# A nanobody interface on a HigA-family antidote protein

## The target surface

The binder covered an acidic and partly hydrophobic face of a HigA-family addiction module antidote protein from Pseudomonadota, formed by helical segments and the loop near the amino terminus.

Target sequence: MVKTHGNEFRPDYAVAPGEVLGEELEVRGMTQQELAKRTGLSPNYIVSVVQAKSSITPETALKFERTLGMPADYWLNLESEYQQALPWDYE

Starting nanobody (VHH): DVQLVESGGGLVQPGGSLRLSCAASGDIGDIYFWGWYRQAPGKQRELVATIFPFLPNYYADSVKGRFTISRDNAKNTVYLQMNSLRPEDTAVYYCNAYASRSRGSGSAYWGQGTLVTVSS

This is the structural model for those sequences.
């Protein structure tokens, strides 16, 4: 939860797209290896996204849409939201 | 001992409206963002809407212009206002939230679901 302080919104936790991806895989019972196979992305890249070490590109977002049914622009919004939240994690 | 509790589902005629609510109980911590998903019988769960702290709210194309997500942070509650309902909106609706209670990671929480039936 982000806490409000007066008129300022300051989250003390940011959610990387990889956390959402990991939760989606868990709910579906799909492994990261199966996701890599279905998307054509390398398993190492999938691991890096889940661990928040790589960002989601437009190409990756489209592959996630086709495989998981979650729209590409949703994935890109998750990435953008995460990047905007990072400075608050270091304050 | 954290729960998300949904309410507001029911039977409604096409063209009607419903307002779903989802309230967090217990000490959920800091909620970063909320989402609504739905699952129709025999279909895959799909994303409906997300309310972000910084970006504009996100909506699936199938509901854009008809549904509005909002939140009340003082009540740890998210809402989904559903207008101009159609038979294809019939589904169990689930809320979820990403919140921080533990060091180093967020936690995803899911509601139990509330049934929305759109039928004449």
């Amino acid at each position: 939860m982000v806490k409000t302080h007066g008129n300022e919104f300051r989250p003390d936790y940011a959610v990387a797209p990889g956390e959402v991806l990991g939760e989606e895989l868990e709910v579906r019972g799909m492994t990261q290896q199966e996701l890599a196979k279905r998307t054509g992305l390398s398993p190492n890249y999938i691991v890096s996204v889940v661990q928040a070490k790589s960002s989601i590109t437009p190409e990756t977002a489209l592959k996630f849409e086709r495989t998981l049914g979650m729209p590409a622009d949703y994935w890109l919004n998750l990435e953008s939201e995460y990047q905007q939240a990072l400075p608050w994690d270091y304050e | 001992d954290v729960q998300l509790v949904e309410s507001g589902g029911g039977l409604v005629q096409p063209g009607g409206s419903l307002r779903l609510s989802c309230a967090a109980s217990g000490d959920i911590g800091d909620i970063y963002f909320w989402g609504w998903y739905r699952q129709a019988p025999g279909k895959q769960r799909e994303l409906v809407a997300t309310i972000f702290p910084f970006l504009p709210n996100y909506y699936a194309d199938s509901v854009k212009g008809r549904f509005t997500i909002s939140r009340d942070n003082a009540k740890n509650t998210v809402y989904l206002q559903m207008n101009s309902l159609r038979p294809e909106d019939t589904a169990v609706y689930y809320c979820n939230a990403y919140a921080s209670r533990s060091r180093g990671s967020g936690s995803a929480y899911w509601g139990q679901g509330t049934l929305v039936t759109v039928s004449s």

All structures and binding outcomes here were computed, with no affinity measurements behind them. Residues are numbered sequentially along each chain, without an antibody numbering scheme. Each candidate was compared with its parent, the best design at that point. Edited residues belong to the binder, and the partners they touched belong to the target.

## The binding loops across the site

The first candidate carried Phe54Ser in CDR2, where the ring had rested against target Pro11, Glu81, Gln84 and Ala85 and the backbone had hydrogen-bonded to Glu81. The predicted verdict was strongly destabilizing for binding. No reliable complex emerged, perhaps because serine was too small and polar to cover this patch.

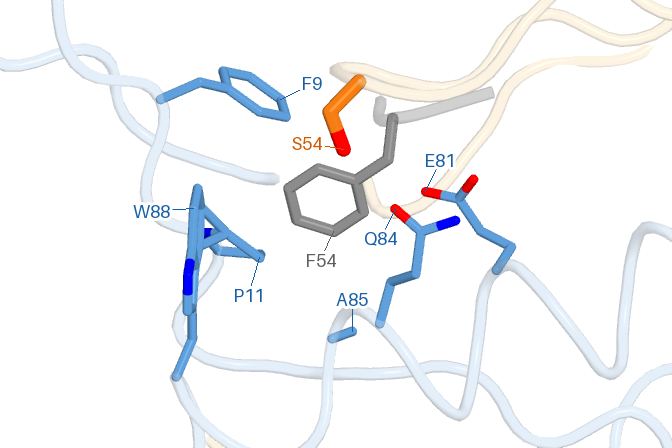
Phe54Ser near Pro11, Glu81, Gln84 and Ala85, with the old side chain gray, the new one orange and target residues blue. Here and below, any dashes link polar atoms that lie close in one sampled model; the description keeps to bonds found in a majority of the models.

Tyr32Phe removed the hydroxyl from a CDR1 residue that touched target Pro11, Ala14, Val15, Glu81 and Ala85 and hydrogen-bonded to the Glu81 backbone. The modeled complex suggested essentially unchanged binding. Phenylalanine lay against Tyr13, Val15, Glu81 and Ala85 without that bond, and binder Tyr58 lost its bond to target Asp73. The hydroxyl appeared dispensable, but the parent was retained.

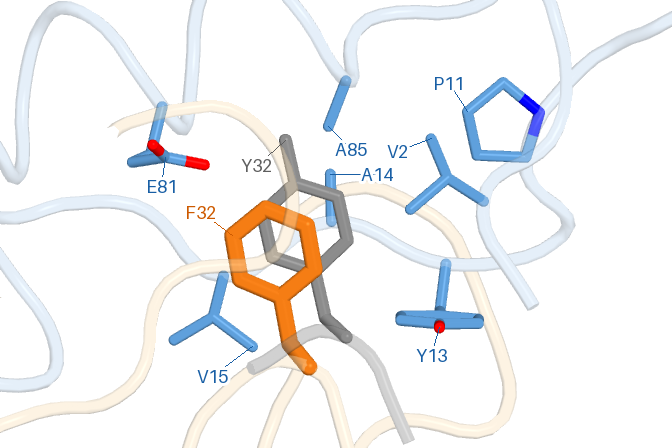
Tyr32Phe beside Pro11, Tyr13, Val15, Glu81 and Ala85.

Ala108Asp altered a small CDR3 residue that sat against target Glu23. The expected effect on affinity was severely detrimental. The candidate could not be placed with confidence, and a carboxylate beside Glu23 would plausibly have been both crowded and repelled.

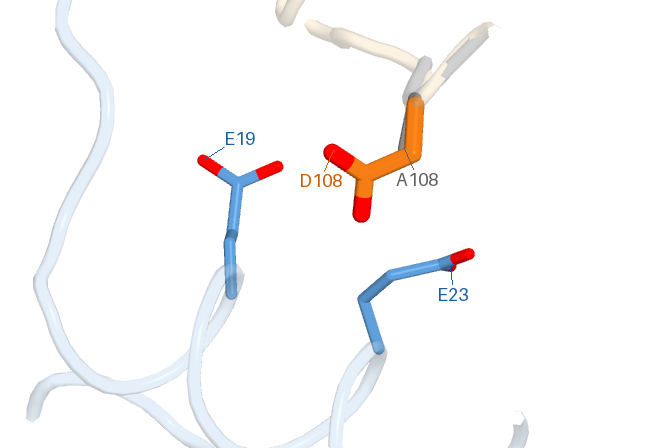
Ala108Asp near Glu19 and Glu23.

Tyr58Arg replaced a CDR2 ring that contacted target Pro71, Asp73 and Tyr74 and hydrogen-bonded to Asp73. This edit was predicted to be neutral and was not adopted. Arginine still reached Pro71 and Tyr74 and formed a salt bridge with Asp73, while binder Phe52 lost contact with target Leu78. A long side chain with a polar tip could apparently stand in for tyrosine.

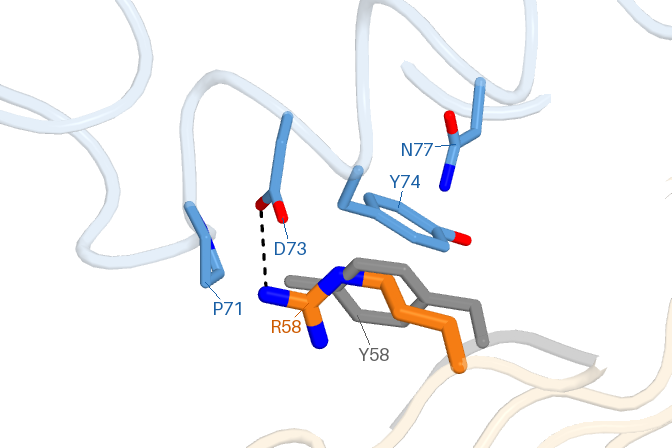
Tyr58Arg with Pro71, Asp73, Tyr74 and Asn77.

Ala99Arg enlarged a CDR3 residue that only grazed target Tyr13. Modeling suggested much looser binding and yielded no dependable arrangement of the chains. So slight an original contact did not explain the loss, though arginine may have lacked room at the base of the loop.

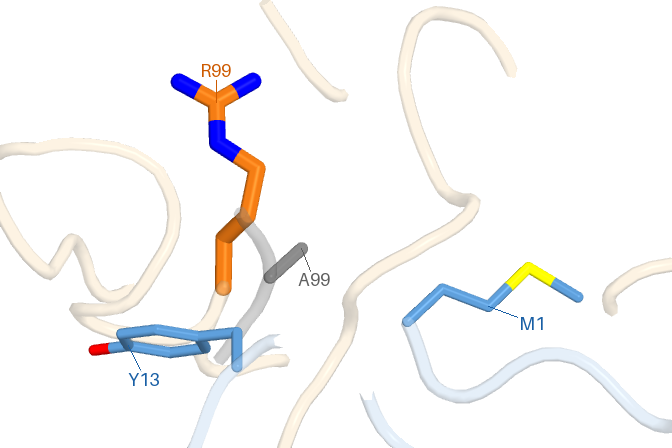
Ala99Arg near Tyr13.

## CDR2 and the neighboring CDR1 edge

Thr50Ile changed a CDR2 residue lying against target Tyr74. Its computed effect on affinity was detrimental. Isoleucine touched the same tyrosine, so the contacts gave no clear reason, but added hydrophobic bulk evidently did not help.

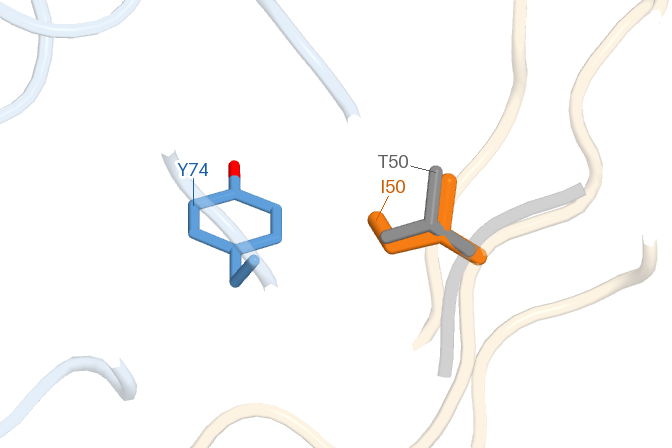
Thr50Ile against Tyr74.

Leu55Val shortened a CDR2 residue that met target Asn77, Ser80 and Glu81, with a backbone hydrogen bond to Glu81. The predicted verdict was neutral, and leucine stayed. Valine gave up Asn77 but preserved the rest. Binder Tyr32 and Ser107 gained hydrogen bonds to target Glu81 and Glu19, respectively, while binder Tyr58 disengaged from Asp73. These changes may have offset one another.

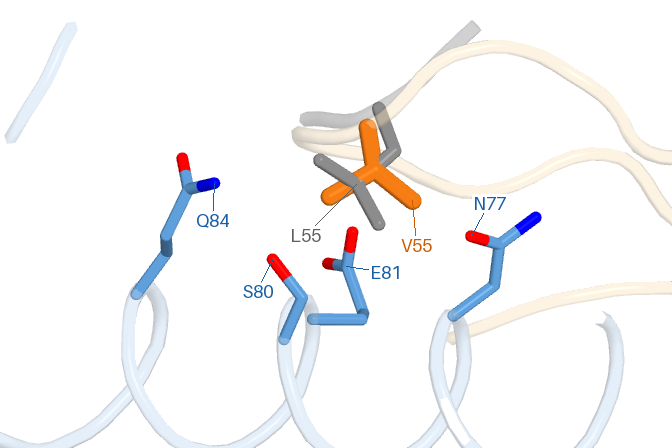
Leu55Val alongside Asn77, Ser80 and Glu81.

Asp30Ser removed a CDR1 negative charge close to target Asp12. The model suggested no appreciable change in binding, and the parent stood. Serine merely brushed Asp12, implying that repulsion at this edge had cost little.

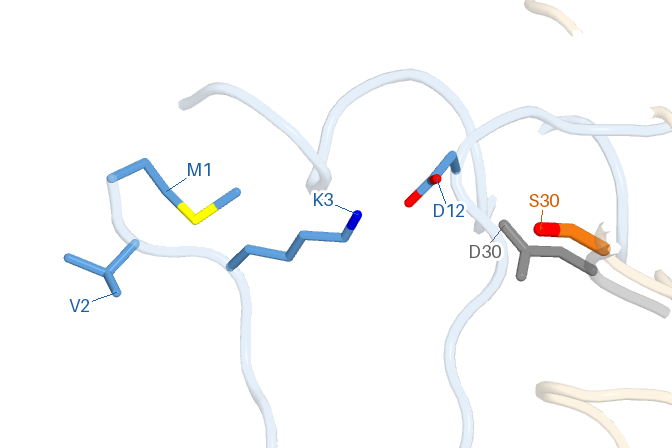
Asp30Ser near Asp12.

Pro53Trp introduced a large ring in CDR2, where proline had touched target Phe9 and Glu81. The expected effect on affinity was beneficial, and this candidate became the parent. Tryptophan lay against Phe9 and Pro11, and its backbone hydrogen-bonded to Glu81. The gain may have combined broader nonpolar contact with a backbone NH group, which proline lacks.

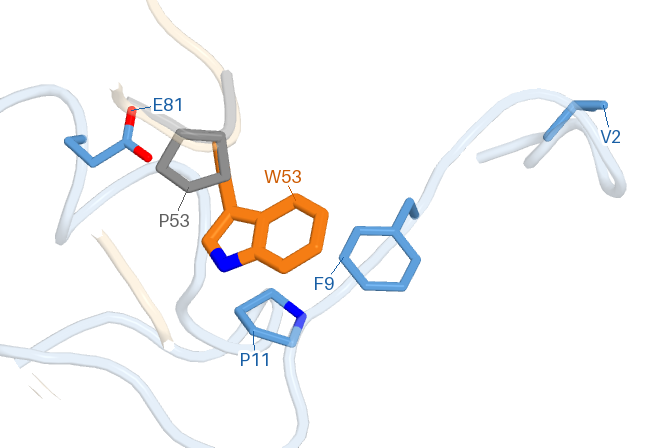
Pro53Trp with Phe9, Pro11 and Glu81.

Phe54Ser was then made beside the new tryptophan, again removing the ring from target Pro11, Glu81, Gln84 and Ala85. It was predicted to be strongly destabilizing. Serine hydrogen-bonded to Glu81 through both backbone and side chain. Binder Tyr32 left Glu81 and bonded to the target backbone at Tyr13 and Ala14, binder Tyr37 reached Met70, and binder Tyr58 lost its Asp73 bond. The new contacts apparently could not replace the aromatic surface.

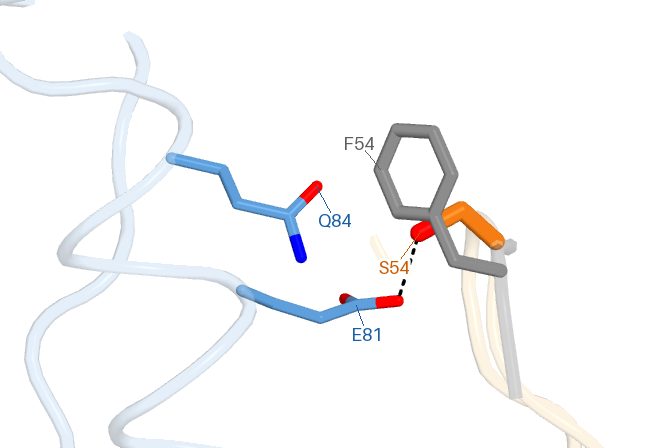
Phe54Ser beside Glu81 and Gln84.

## CDR3 and the surfaces around Tyr13 and Tyr74

Gly106Ser added a side chain in CDR3 where glycine had scarcely met target Tyr13 and Glu19. The modeled complex suggested binding much like the parent's, and glycine was kept. Serine hydrogen-bonded to Glu19, but such a bond may gain little when it replaces bonds to water.

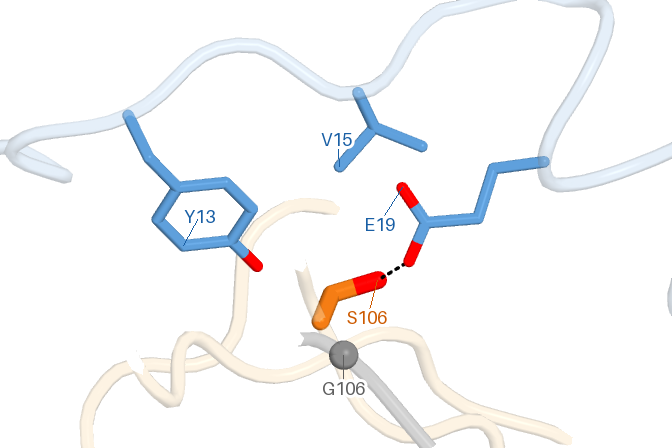
Gly106Ser near Tyr13, Val15 and Glu19.

Ser100Pro altered a CDR3 residue that rested on target Tyr13 and made a backbone hydrogen bond to it. No real effect on affinity was expected, and the edit was not carried forward. Proline retained the contact without the bond, while binder Trp53 and Tyr98 lost touch with target Phe9 and Glu23, respectively. The backbone bond thus seemed inessential.

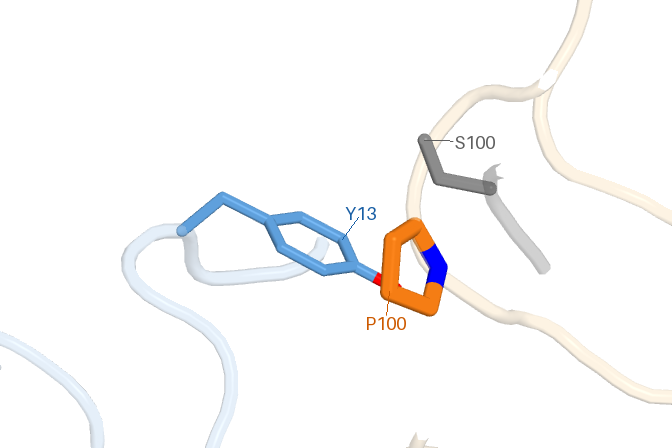
Ser100Pro against Tyr13.

Tyr58Asn shortened the CDR2 residue that contacted target Asp73 and Tyr74 and hydrogen-bonded to Asp73. The computed verdict was strongly destabilizing, and the binding geometry became uncertain. Since arginine had been tolerated, asparagine probably lacked the length to span this surface.

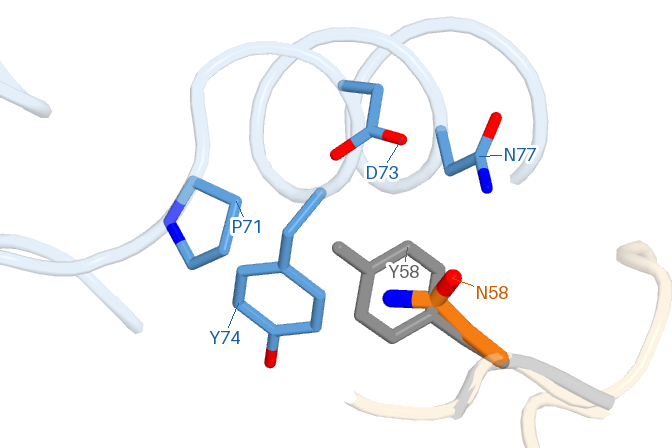
Tyr58Asn near Pro71, Asp73 and Tyr74.

Phe33Ile replaced a CDR1 ring that touched target Val15, Val20 and Leu78. The model suggested tighter binding, making this candidate the new parent. Isoleucine touched only Val15, but binder Phe52 reached target Tyr74 and framework Arg45 reached target Val27. Binder Tyr32 lost contact with Glu81, and binder Ala99 and Ser100 lost backbone bonds to Tyr13. The smaller side chain may have let its neighbors settle more favorably, although the contacts did not establish this.

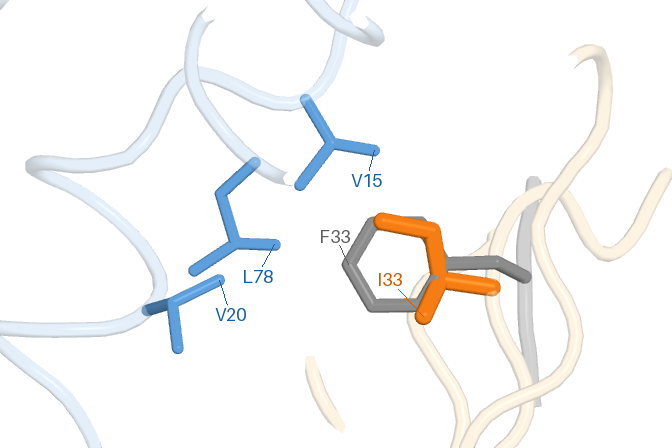
Phe33Ile with Val15, Val20 and Leu78.

## The amino-terminal loop and Glu81

Trp53Arg exchanged the CDR2 residue that lay on target Pro11, its backbone bonded to Glu81, for a cationic one. The predicted effect on affinity was severely detrimental. No trustworthy complex was obtained, suggesting that this position needed a nonpolar ring more than a charge complementary to nearby acids.

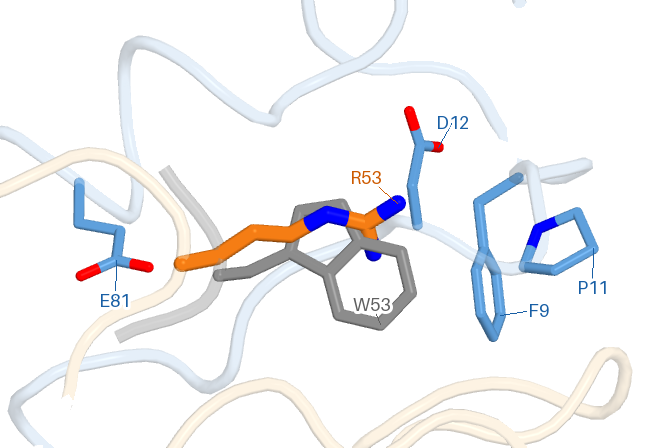
Trp53Arg near Phe9, Pro11, Asp12 and Glu81.

Ser100Glu placed an acid at the CDR3 position touching target Tyr13. It was predicted to stabilize binding, and the candidate became the parent. Glutamate also lay against Tyr13, with no new salt bridge, and binder Arg45 lost its Val27 contact. The longer side chain may have suited the ring better, but the contacts left the gain unexplained.

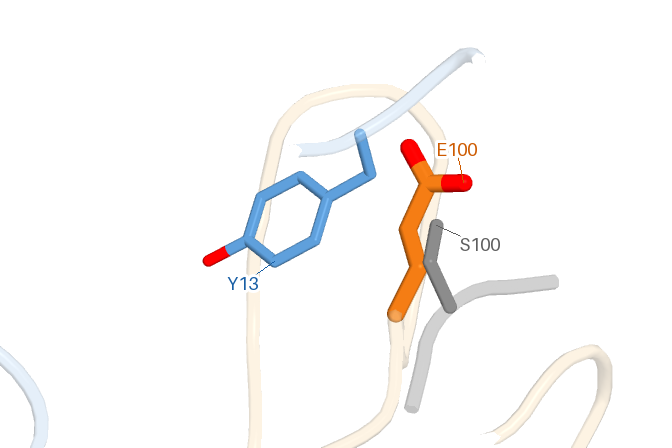
Ser100Glu against Tyr13.

Phe54Ser was applied to this parent, whose CDR2 phenylalanine still covered target Pro11, Glu81, Gln84 and Ala85. The modeled complex suggested far looser binding. Serine again hydrogen-bonded to Glu81, while binder Phe52 lost contact with Glu81 and binder Tyr58 with Asp73. The ring therefore seemed to support the wider CDR2 interface.

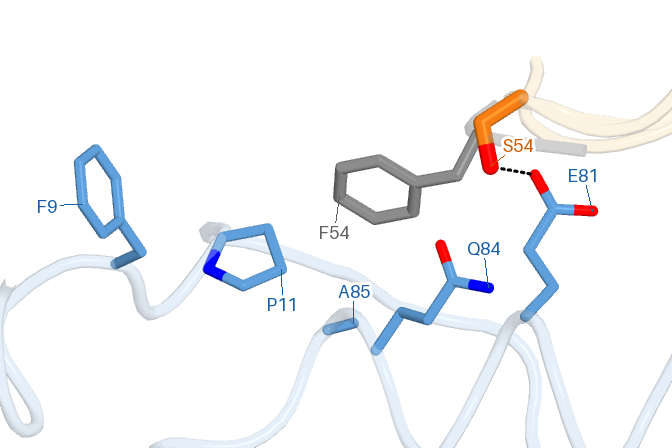
Phe54Ser among Phe9, Pro11, Glu81, Gln84 and Ala85.

Glu100Pro replaced the CDR3 glutamate resting on target Tyr13. The expected effect on affinity was strongly detrimental. Proline still touched Tyr13 and binder Tyr32 gained contact with target Ala85, so the contacts did not account for the loss. Proline had earlier matched serine, but here it displaced a more favorable residue, in a parent that also carried Ile33.

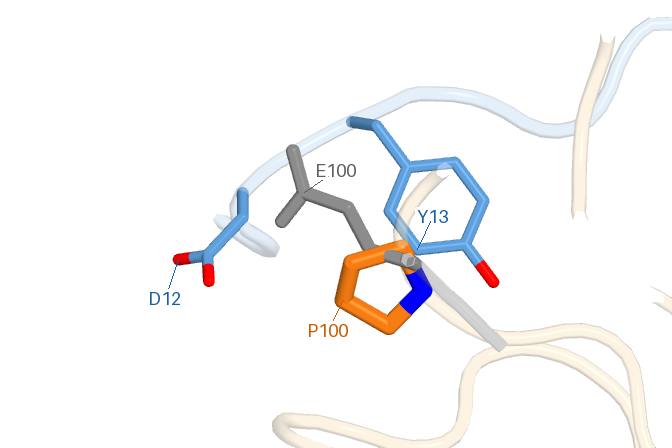
Glu100Pro near Asp12 and Tyr13.

Trp53Arg was made with binder Glu100 in place, where the CDR2 tryptophan touched target Gly6 and Pro11 and its backbone bonded to Glu81. The predicted verdict was strongly destabilizing. Again the binder could not be positioned reliably, consistent with a flexible, charged side chain fitting this loop poorly.

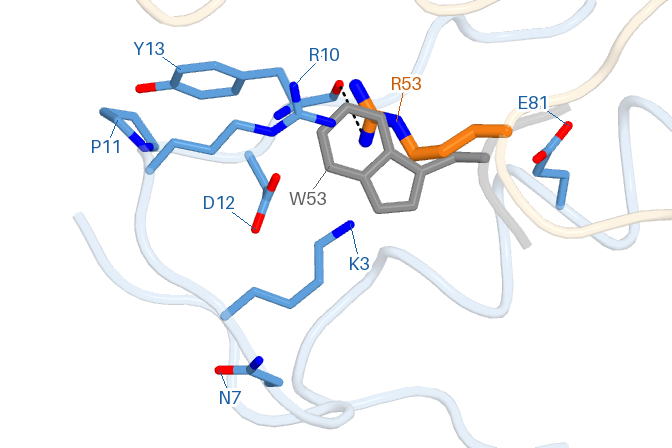
Trp53Arg near Asn7, Arg10, Pro11, Asp12 and Glu81.

## The resulting complex

The best design combined Pro53Trp, Phe33Ile and Ser100Glu. It had a confidently modeled interface and was predicted to bind far better than the starting nanobody.

Final sequence: DVQLVESGGGLVQPGGSLRLSCAASGDIGDIYIWGWYRQAPGKQRELVATIFWFLPNYYADSVKGRFTISRDNAKNTVYLQMNSLRPEDTAVYYCNAYAERSRGSGSAYWGQGTLVTVSS

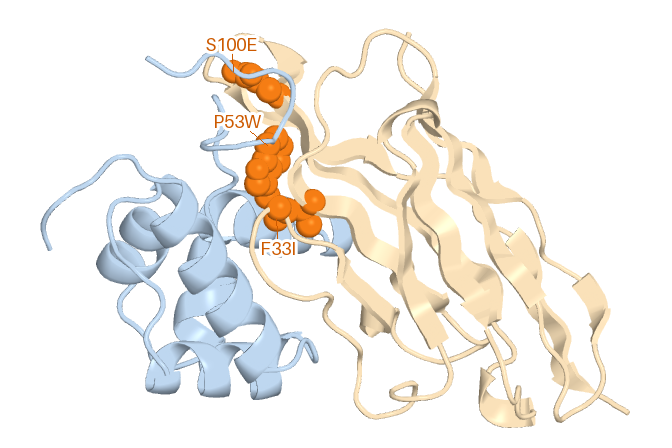
The whole final complex, with the target pale blue, the binder pale orange and side chains that differ from the start shown as orange spheres.

## What the target favors in a binder

The predictions favored an interface centered on CDR2. Binder Trp53 and Phe54 supplied aromatic surface against target Pro11 and the adjoining helix, while the backbone of binder residues 53 to 55 hydrogen-bonded to target Glu81. Binder position 58 needed a long, polar-tipped side chain, tyrosine or arginine, to reach target Asp73 and Tyr74. Isoleucine was preferred to phenylalanine at binder position 33 against target Val15, and glutamate to serine or proline at 100 against target Tyr13. Binder Phe52, Tyr98 and Trp110 also contributed contacts but were never varied.

The predictions argued against serine at binder position 54, arginine at 53 or 99, asparagine at 58, isoleucine at 50 and aspartate at 108 beside target Glu23. Modest edits at binder positions 30, 32, 55 and 106 were tolerated without benefit. Although this surface is acidic, neither adding positive charge nor removing negative charge improved predicted binding, and fitting the side chain to its local site appeared to matter more.